# Mutating a helical minibinder against a Jannaschia phage protein

A valine on a β-strand, flanked by backbone groups open to hydrogen bonding, marks the binding site on the target, a putative phiE125 gp8 family phage protein from Jannaschia. The binder is a 72-residue miniprotein that lays two helices across this surface. All structures and outcomes here are computed, and no binding has been measured.

Target sequence: MVLRVLETEALADAALPVAQLATHMRLAEGYALVPGQEDRLRLRLRAAIATIERRLGLILIAREVVLTGPGGAARIAVPVGPNAVLVSVEQELGGVTSAITGGVLRLEDTLGPVLELPKAPPETAQLRVILQAGFANWDAVPAELAQAVLAWGEALDLGEDAPKAAERLIAPWRAARIGARV

Starting binder sequence: DDDDDDDEELQEEYRALLAVFRSAKRQLRRNAEKEADSEEAAEQNAEQQEASLAKQQELLKQMQDVQRKLQQ

Here is the predicted structure of the unmutated complex.
Amino acid sequence: MVLRVLETEALADAALPVAQLATHMRLAEGYALVPGQEDRLRLRLRAAIATIERRLGLILIAREVVLTGPGGAARIAVPVGPNAVLVSVEQELGGVTSAITGGVLRLEDTLGPVLELPKAPPETAQLRVILQAGFANWDAVPAELAQAVLAWGEALDLGEDAPKAAERLIAPWRAARIGARV
Amino acid sequence: DDDDDDDEELQEEYRALLAVFRSAKRQLRRNAEKEADSEEAAEQNAEQQEASLAKQQELLKQMQDVQRKLQQ
């Protein structure tokens, strides 16, 4: 039994590494005073981050994720990482929504994160699971992934294709992601 | 068998951190709904949002650390 992602919280402007991209692109001090420039850099970062997250099946900068799925199992695969932490579990049964307490996320050797509940919810229940997933902030993002985001953001700003260096930086993470699916 | 008491303490710590995290997240959402009547007020709102985000990120790091200990 598998949960599916229903919603992912929008990445806040404050969480975007705008200054880091500006430094990467060698923009002058005071770049933020140029009308529209910060907004342009944010747009590039959102696109680069979204692209890399889709290619990896991971969330790079931590934010809330809402998952849904049926009841019936006490151990439920979670398709979201890395570093997922459980915020809440609710069930809807017969039109009534109630909290499920005592749930814990476990990392399994062969399946990735698993949500363990104290007892299996009824098969007819609809579950709603809220997590935080991703590296806690930009400084916590692994260096190779952070570099890939910045390189991709620069390429987007220049109207260029995805840089080969960025693709090489993320490739080992894509392979690890595939292995974790087993 | 001897680690059961330690796990219970870690679970209590996790629940306490989660409660503070939820409160911080509710405050961040309330702050984001504030309307600004001036550029000065808009700058103050942005600074407040940045500080609130940093607090959430720190709480999240602490939760991740506790959860790692629980999974040993």

Each variant adds a mutation to the working design, meaning the best binder so far.

## L70E

What happens when Leu70, near the end of the binder's second helix, becomes glutamate?

Prediction: The variant scores far below the working design. Leu70 hydrogen-bonds to target Arg106 through its backbone, whereas the Glu70 binder cannot be placed reliably. Glutamate has the same backbone groups, so that contact alone does not explain the drop.

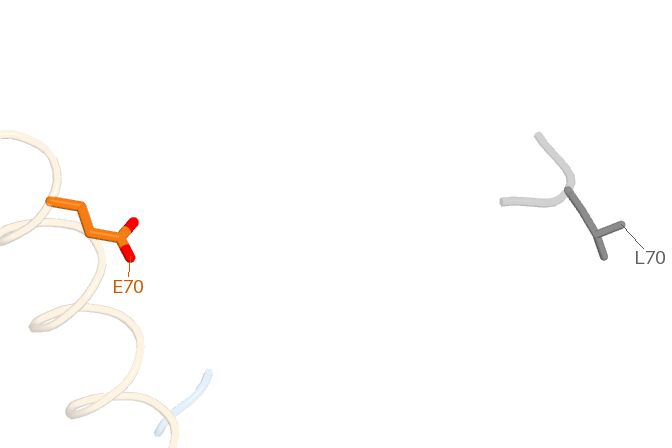
L70E laid onto the earlier design's pose, with the old side chain gray and the new one orange; target residues, blue in other close-ups, are too distant to be drawn. In every panel, a dashed line is a polar contact in that particular model; the text follows the consensus of the predictions, so the two can differ.

## Q64H

How does histidine fare in place of Gln64 on the binder's second helix?

Prediction: Predicted binding is reduced. Gln64 hydrogen-bonds to the backbone of target Asn83 and Gly134 and rests against Val85. His64 touches Asn83 and Val85 without those bonds. Elsewhere, binder Met63 gains contact with Val85, while binder Leu70 loses its bond to target Arg106. The rigid, polar ring may fit this spot less well than a flexible chain.

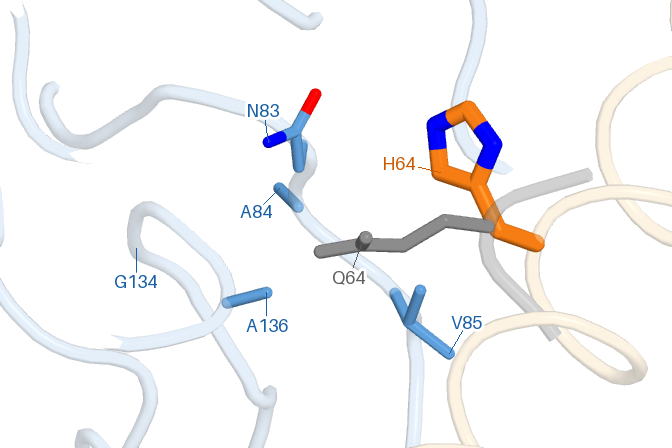
Q64H beside target Asn83, Ala84, Val85, Gly134 and Ala136.

## R22Q

What is the effect of exchanging Arg22, on the binder's first helix, for glutamine?

Prediction: Predicted binding is essentially unchanged, and Arg22 stays. The arginine hydrogen-bonds to the backbone of target Val87, a residue that the shorter, neutral glutamine only grazes. Neither this bond nor the positive charge seems to contribute much.

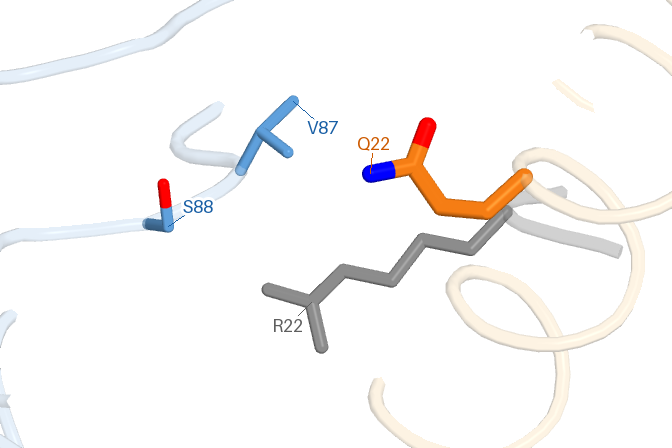
R22Q with target Val87 and Ser88.

## Q64P

What follows from putting proline at binder position 64?

Prediction: The mutation is computed to be highly unfavorable. Where Gln64 meets target Asn83, Val85 and Gly134, the variant has no dependable binding position. Proline lacks the amide hydrogen that a helix needs, so it probably distorts the second helix along its contact face.

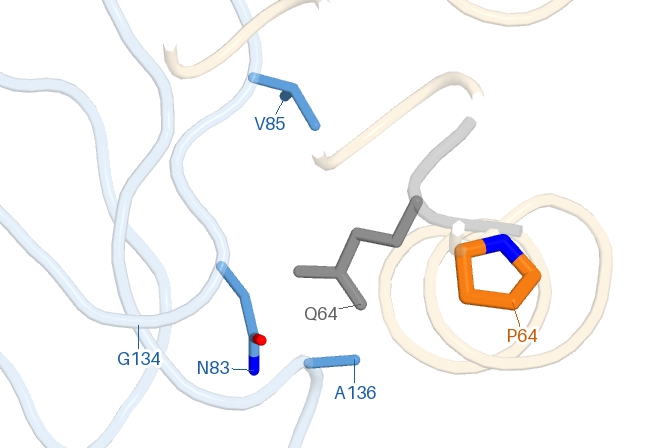
Q64P laid onto the earlier design's pose, near target Asn83, Val85, Gly134 and Ala136.

## Q67I

How does the binder respond when Gln67, in its second helix, becomes isoleucine?

Prediction: The modelled interaction gets much weaker. Gln67 hydrogen-bonds to the backbone of target Ala84 and lies against Val85, but with Ile67 the docking becomes uncertain. Isoleucine offers nonpolar surface and no side-chain hydrogen bonds, which suggests that the glutamine amide matters here.

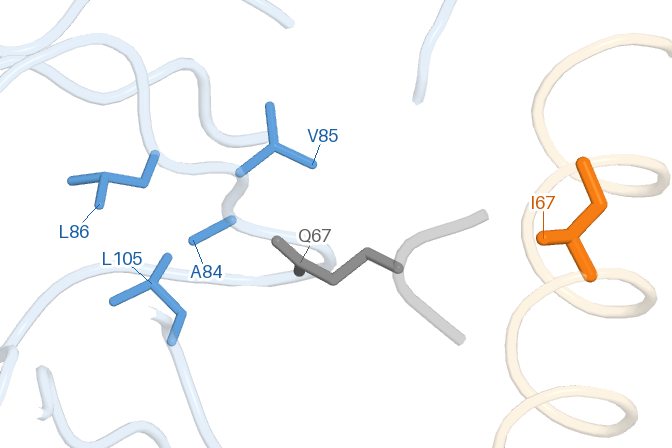
Q67I superimposed on the earlier design's pose, with target Ala84, Val85, Leu86 and Leu105.

## Q67F

And what does phenylalanine do at the same position?

Prediction: This variant also scores far below the working design. No trustworthy arrangement replaces the contacts of Gln67 with target Ala84 and Val85. Branched and aromatic side chains fare alike, plausibly because neither can partner the target's polar backbone.

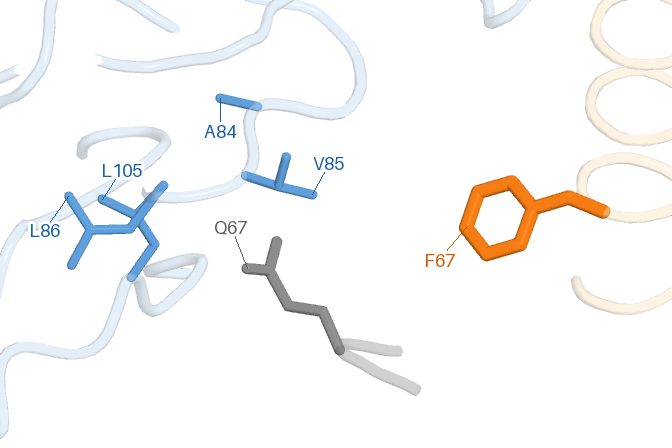
Q67F superimposed on the earlier design's pose, with target Ala84, Val85, Leu86 and Leu105.

## Q57G

What happens when Gln57, midway along the binder's second helix, becomes glycine?

Prediction: The modelled interaction gets weaker. Gln57 leans on target Ala136 and Asn137, whereas glycine hardly reaches Ala136. New contacts, from binder Met63 to target Val85 and from the backbone of binder Gln71 to target Arg106, do not compensate. Lost packing and glycine's tendency to loosen helices are both likely costs.

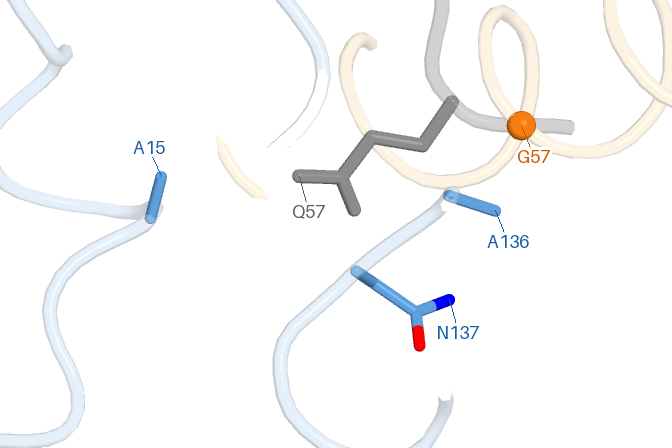
Q57G near target Ala15, Ala136 and Asn137.

## Y14L

How does leucine compare with Tyr14 on the binder's first helix?

Prediction: The mutation is computed to be unfavorable. Tyr14 hydrogen-bonds to the backbone of target Leu86, while leucine, shorter and without a hydroxyl, only brushes Val85. Binder Arg22, Gln64 and Gln67 also lose their bonds to the backbone of target Val87, Asn83 and Ala84, respectively. The tyrosine may therefore help align both helices on the target.

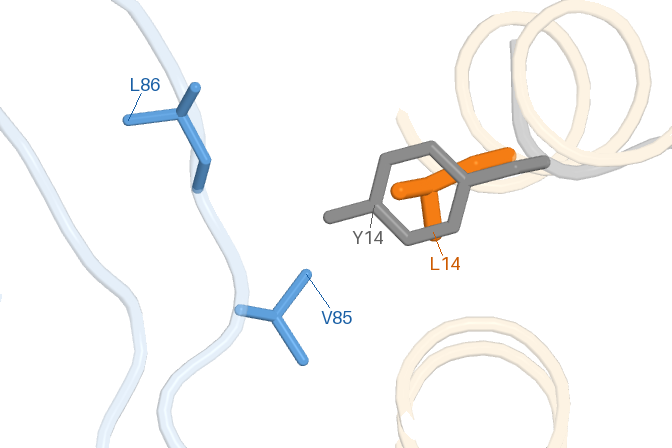
Y14L next to target Val85 and Leu86.

## Q57M

What comes of replacing binder Gln57 with methionine?

Prediction: Predicted binding is greatly reduced. Glutamine sits against target Ala136 and Asn137, but the methionine variant finds no convincing placement. Since it fares worse than glycine, simply filling the space seems insufficient. A polar tip may suit this part of the target, though the contacts do not establish that.

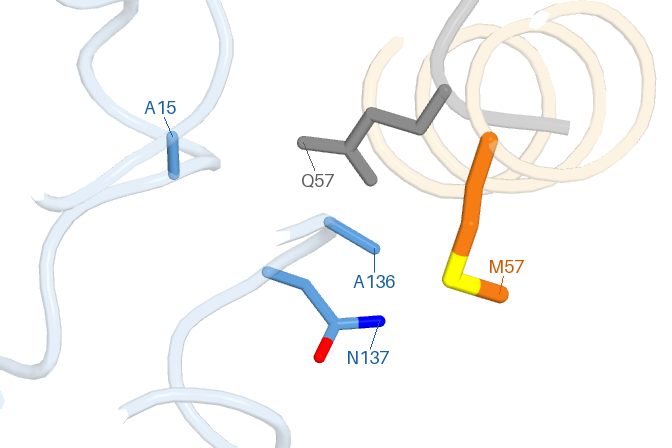
Q57M with target Ala15, Ala136 and Asn137.

## K61N

What if Lys61, a turn further along the binder's second helix, becomes asparagine?

Prediction: The variant scores far below the working design. Lys61 rests on Ala136 in a target loop, and with Asn61 the complex is poorly defined. Asparagine lacks lysine's long hydrocarbon stem and its charge, and is less suited to helices; any of these differences could be responsible.

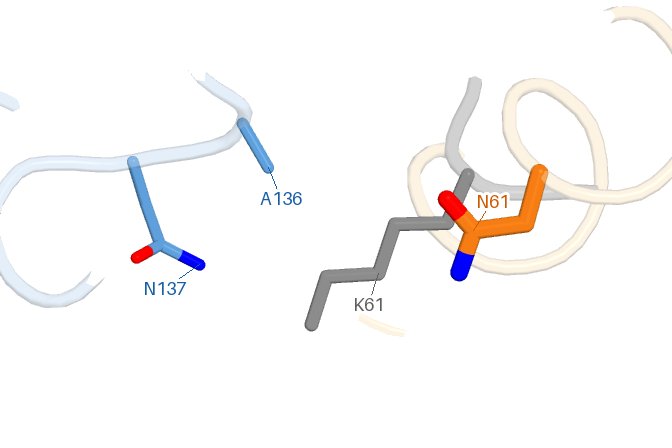
K61N beside target Ala136 and Asn137.

## M63F

How does phenylalanine fare in place of Met63 on the binder's second helix?

Prediction: The modelled interaction gets much weaker. Met63 makes only glancing contact with target Val85, yet the Phe63 binder cannot be positioned with any certainty. A rigid ring may crowd a space to which flexible methionine can adapt.

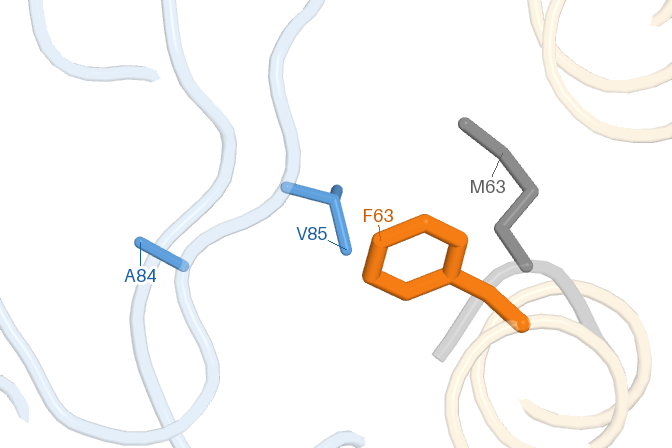
M63F laid onto the earlier design's pose, near target Ala84 and Val85.

## L60V

What is the effect of changing Leu60, on the binder's second helix, to valine?

Prediction: Predicted binding is improved, and L60V joins the working design. Both leucine and valine lie against Gln132 on a target strand, so the contacts do not explain the gain. The smaller side chain, still nonpolar, may let the helix settle more comfortably.

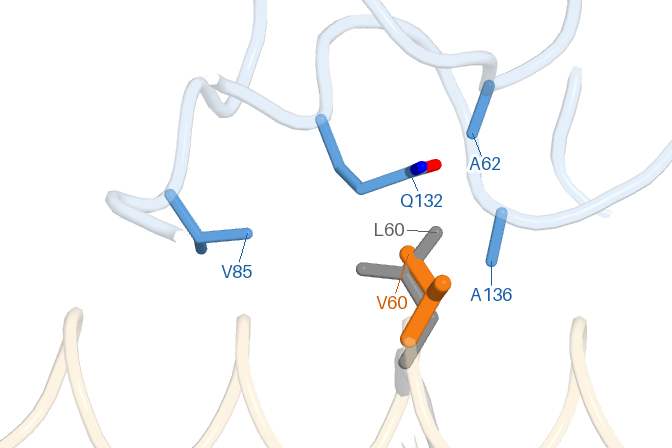
L60V among target Ala62, Val85, Gln132 and Ala136.

## L53Q

With Val60 in place, what happens when Leu53 on the same binder helix becomes glutamine?

Prediction: The mutation is computed to be strongly unfavorable. Leu53 covers Ala14 and Ala15 on a target helix, whereas Gln53 keeps no consistent contact with the target. Alanine methyl groups offer an amide nothing to bond with, so this patch probably calls for a hydrophobic partner.

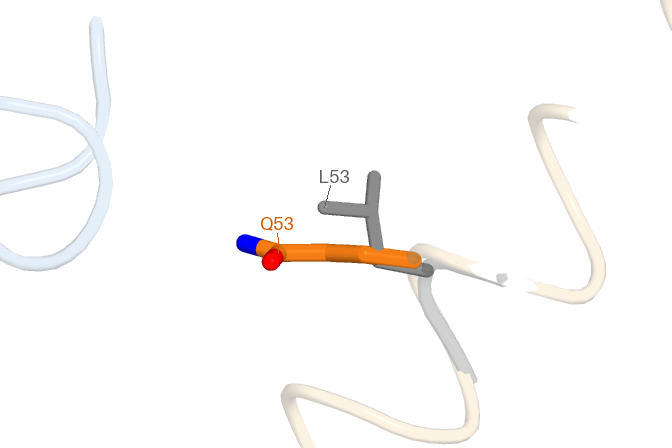
L53Q with the old binder laid onto the new pose, where no target residue is near enough to be drawn.

## E50K

What does reversing the charge of Glu50, on the binder's second helix, do?

Prediction: The variant scores about level with the working design, which keeps Glu50. Either side chain only skims target Ala14, so charge appears to matter little here. The backbone bond from binder Leu70 to target Arg106 disappears at no evident cost.

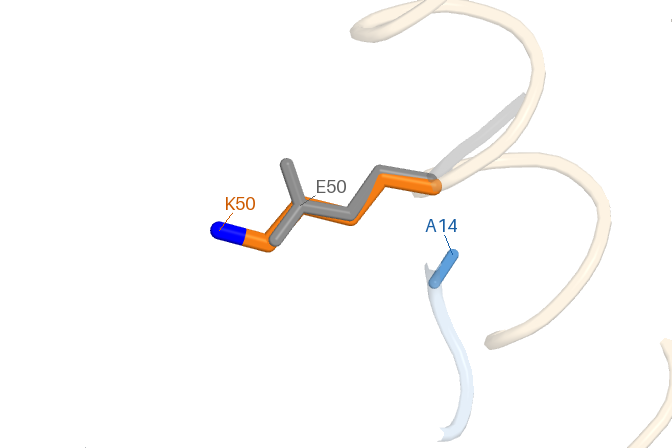
E50K next to target Ala14.

## V60N

How does asparagine compare with the valine now at binder position 60?

Prediction: Predicted binding is sharply reduced. Val60 presses against target Gln132, while the Asn60 variant has no reliable bound arrangement. The residues are similar in size, and leucine is also accommodated, so the likely problem is placing a polar amide where it must give up water.

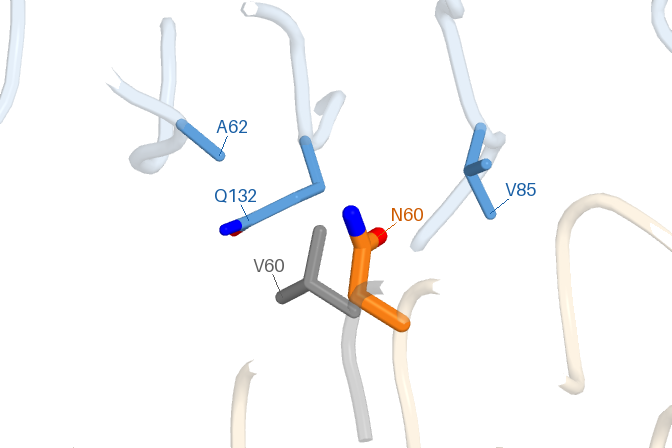
V60N with target Ala62, Val85 and Gln132.

## M63W

What follows when binder Met63 becomes tryptophan?

Prediction: This variant scores far below the working design. Met63 now sits against target Val85, and tryptophan leaves the docking in doubt. Together with the phenylalanine result, this suggests too little room for an aromatic ring.

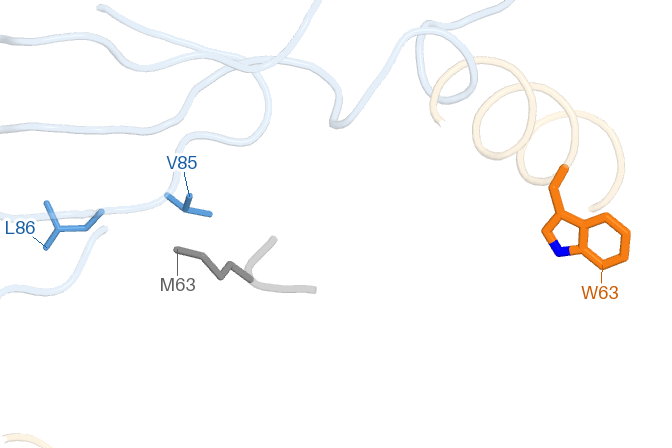
M63W superimposed on the earlier design's pose, beside target Val85 and Leu86.

## Q64L

What does leucine do in place of binder Gln64?

Prediction: The modelled interaction gets stronger, and Q64L is carried forward. Leu64 gives up the hydrogen bonds to the backbone of target Asn83 and Gly134 but stays against Asn83 and Val85. On the first helix, binder Lys25 gains packing with target Glu9 and a hydrogen bond to Gln132, and binder Leu28 meets target Ala12. Meanwhile, binder Tyr14, Gln57 and Lys61 lose their packing with target Val85, Asn137 and Ala136, respectively.

Histidine loses the same backbone bonds with the opposite outcome, although it is tested before L60V. Shape and nonpolar character may thus count for more here than hydrogen bonding, and leucine, unlike proline, supports a helix.

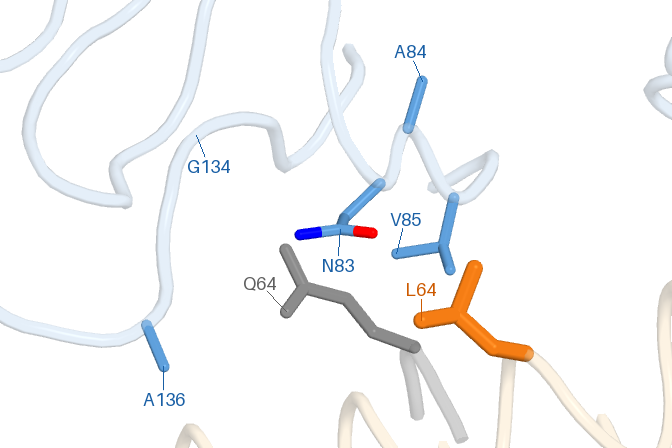
Q64L among target Asn83, Ala84, Val85, Gly134 and Ala136.

## The final design: L60V and Q64L

The best design overall carries L60V and Q64L. It scores far above the starting binder, and its interface is predicted with confidence.

Final binder sequence: DDDDDDDEELQEEYRALLAVFRSAKRQLRRNAEKEADSEEAAEQNAEQQEASLAKQQELVKQMLDVQRKLQQ

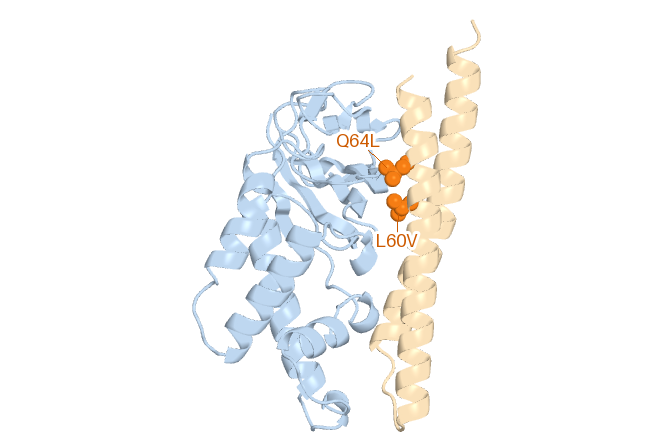
The whole final complex, with the target pale blue, the binder pale orange and the side chains from L60V and Q64L as orange spheres.

## What does this target want from a binder?

The predictions favor aliphatic side chains along the binder's second helix: Leu53 over target Ala14 and Ala15, Val60 against target Val85 and Gln132, and Leu64 against target Asn83 and Val85. Flexible Met63 adds to the binder's cover of Val85.

Around this center, they favor side chains that hydrogen-bond to the target's backbone, with binder Tyr14 reaching Leu86 and binder Gln67 reaching Ala84 and Leu86. Binder Gln57, Lys61 and Leu70 also score above their tested replacements, for less clear reasons. Binder Lys25 and Arg29 form salt bridges with the acidic patch of target Glu9 and Glu64, but no variant tests them. Binder positions 22 and 50 tolerate the mutations tried.

The predictions disfavor polar amides at binder positions 53 and 60, aromatic rings at 63, histidine or proline at 64, and nonpolar replacements at 14 and 67. They also argue against glycine or methionine at 57, asparagine at 61 and glutamate at 70.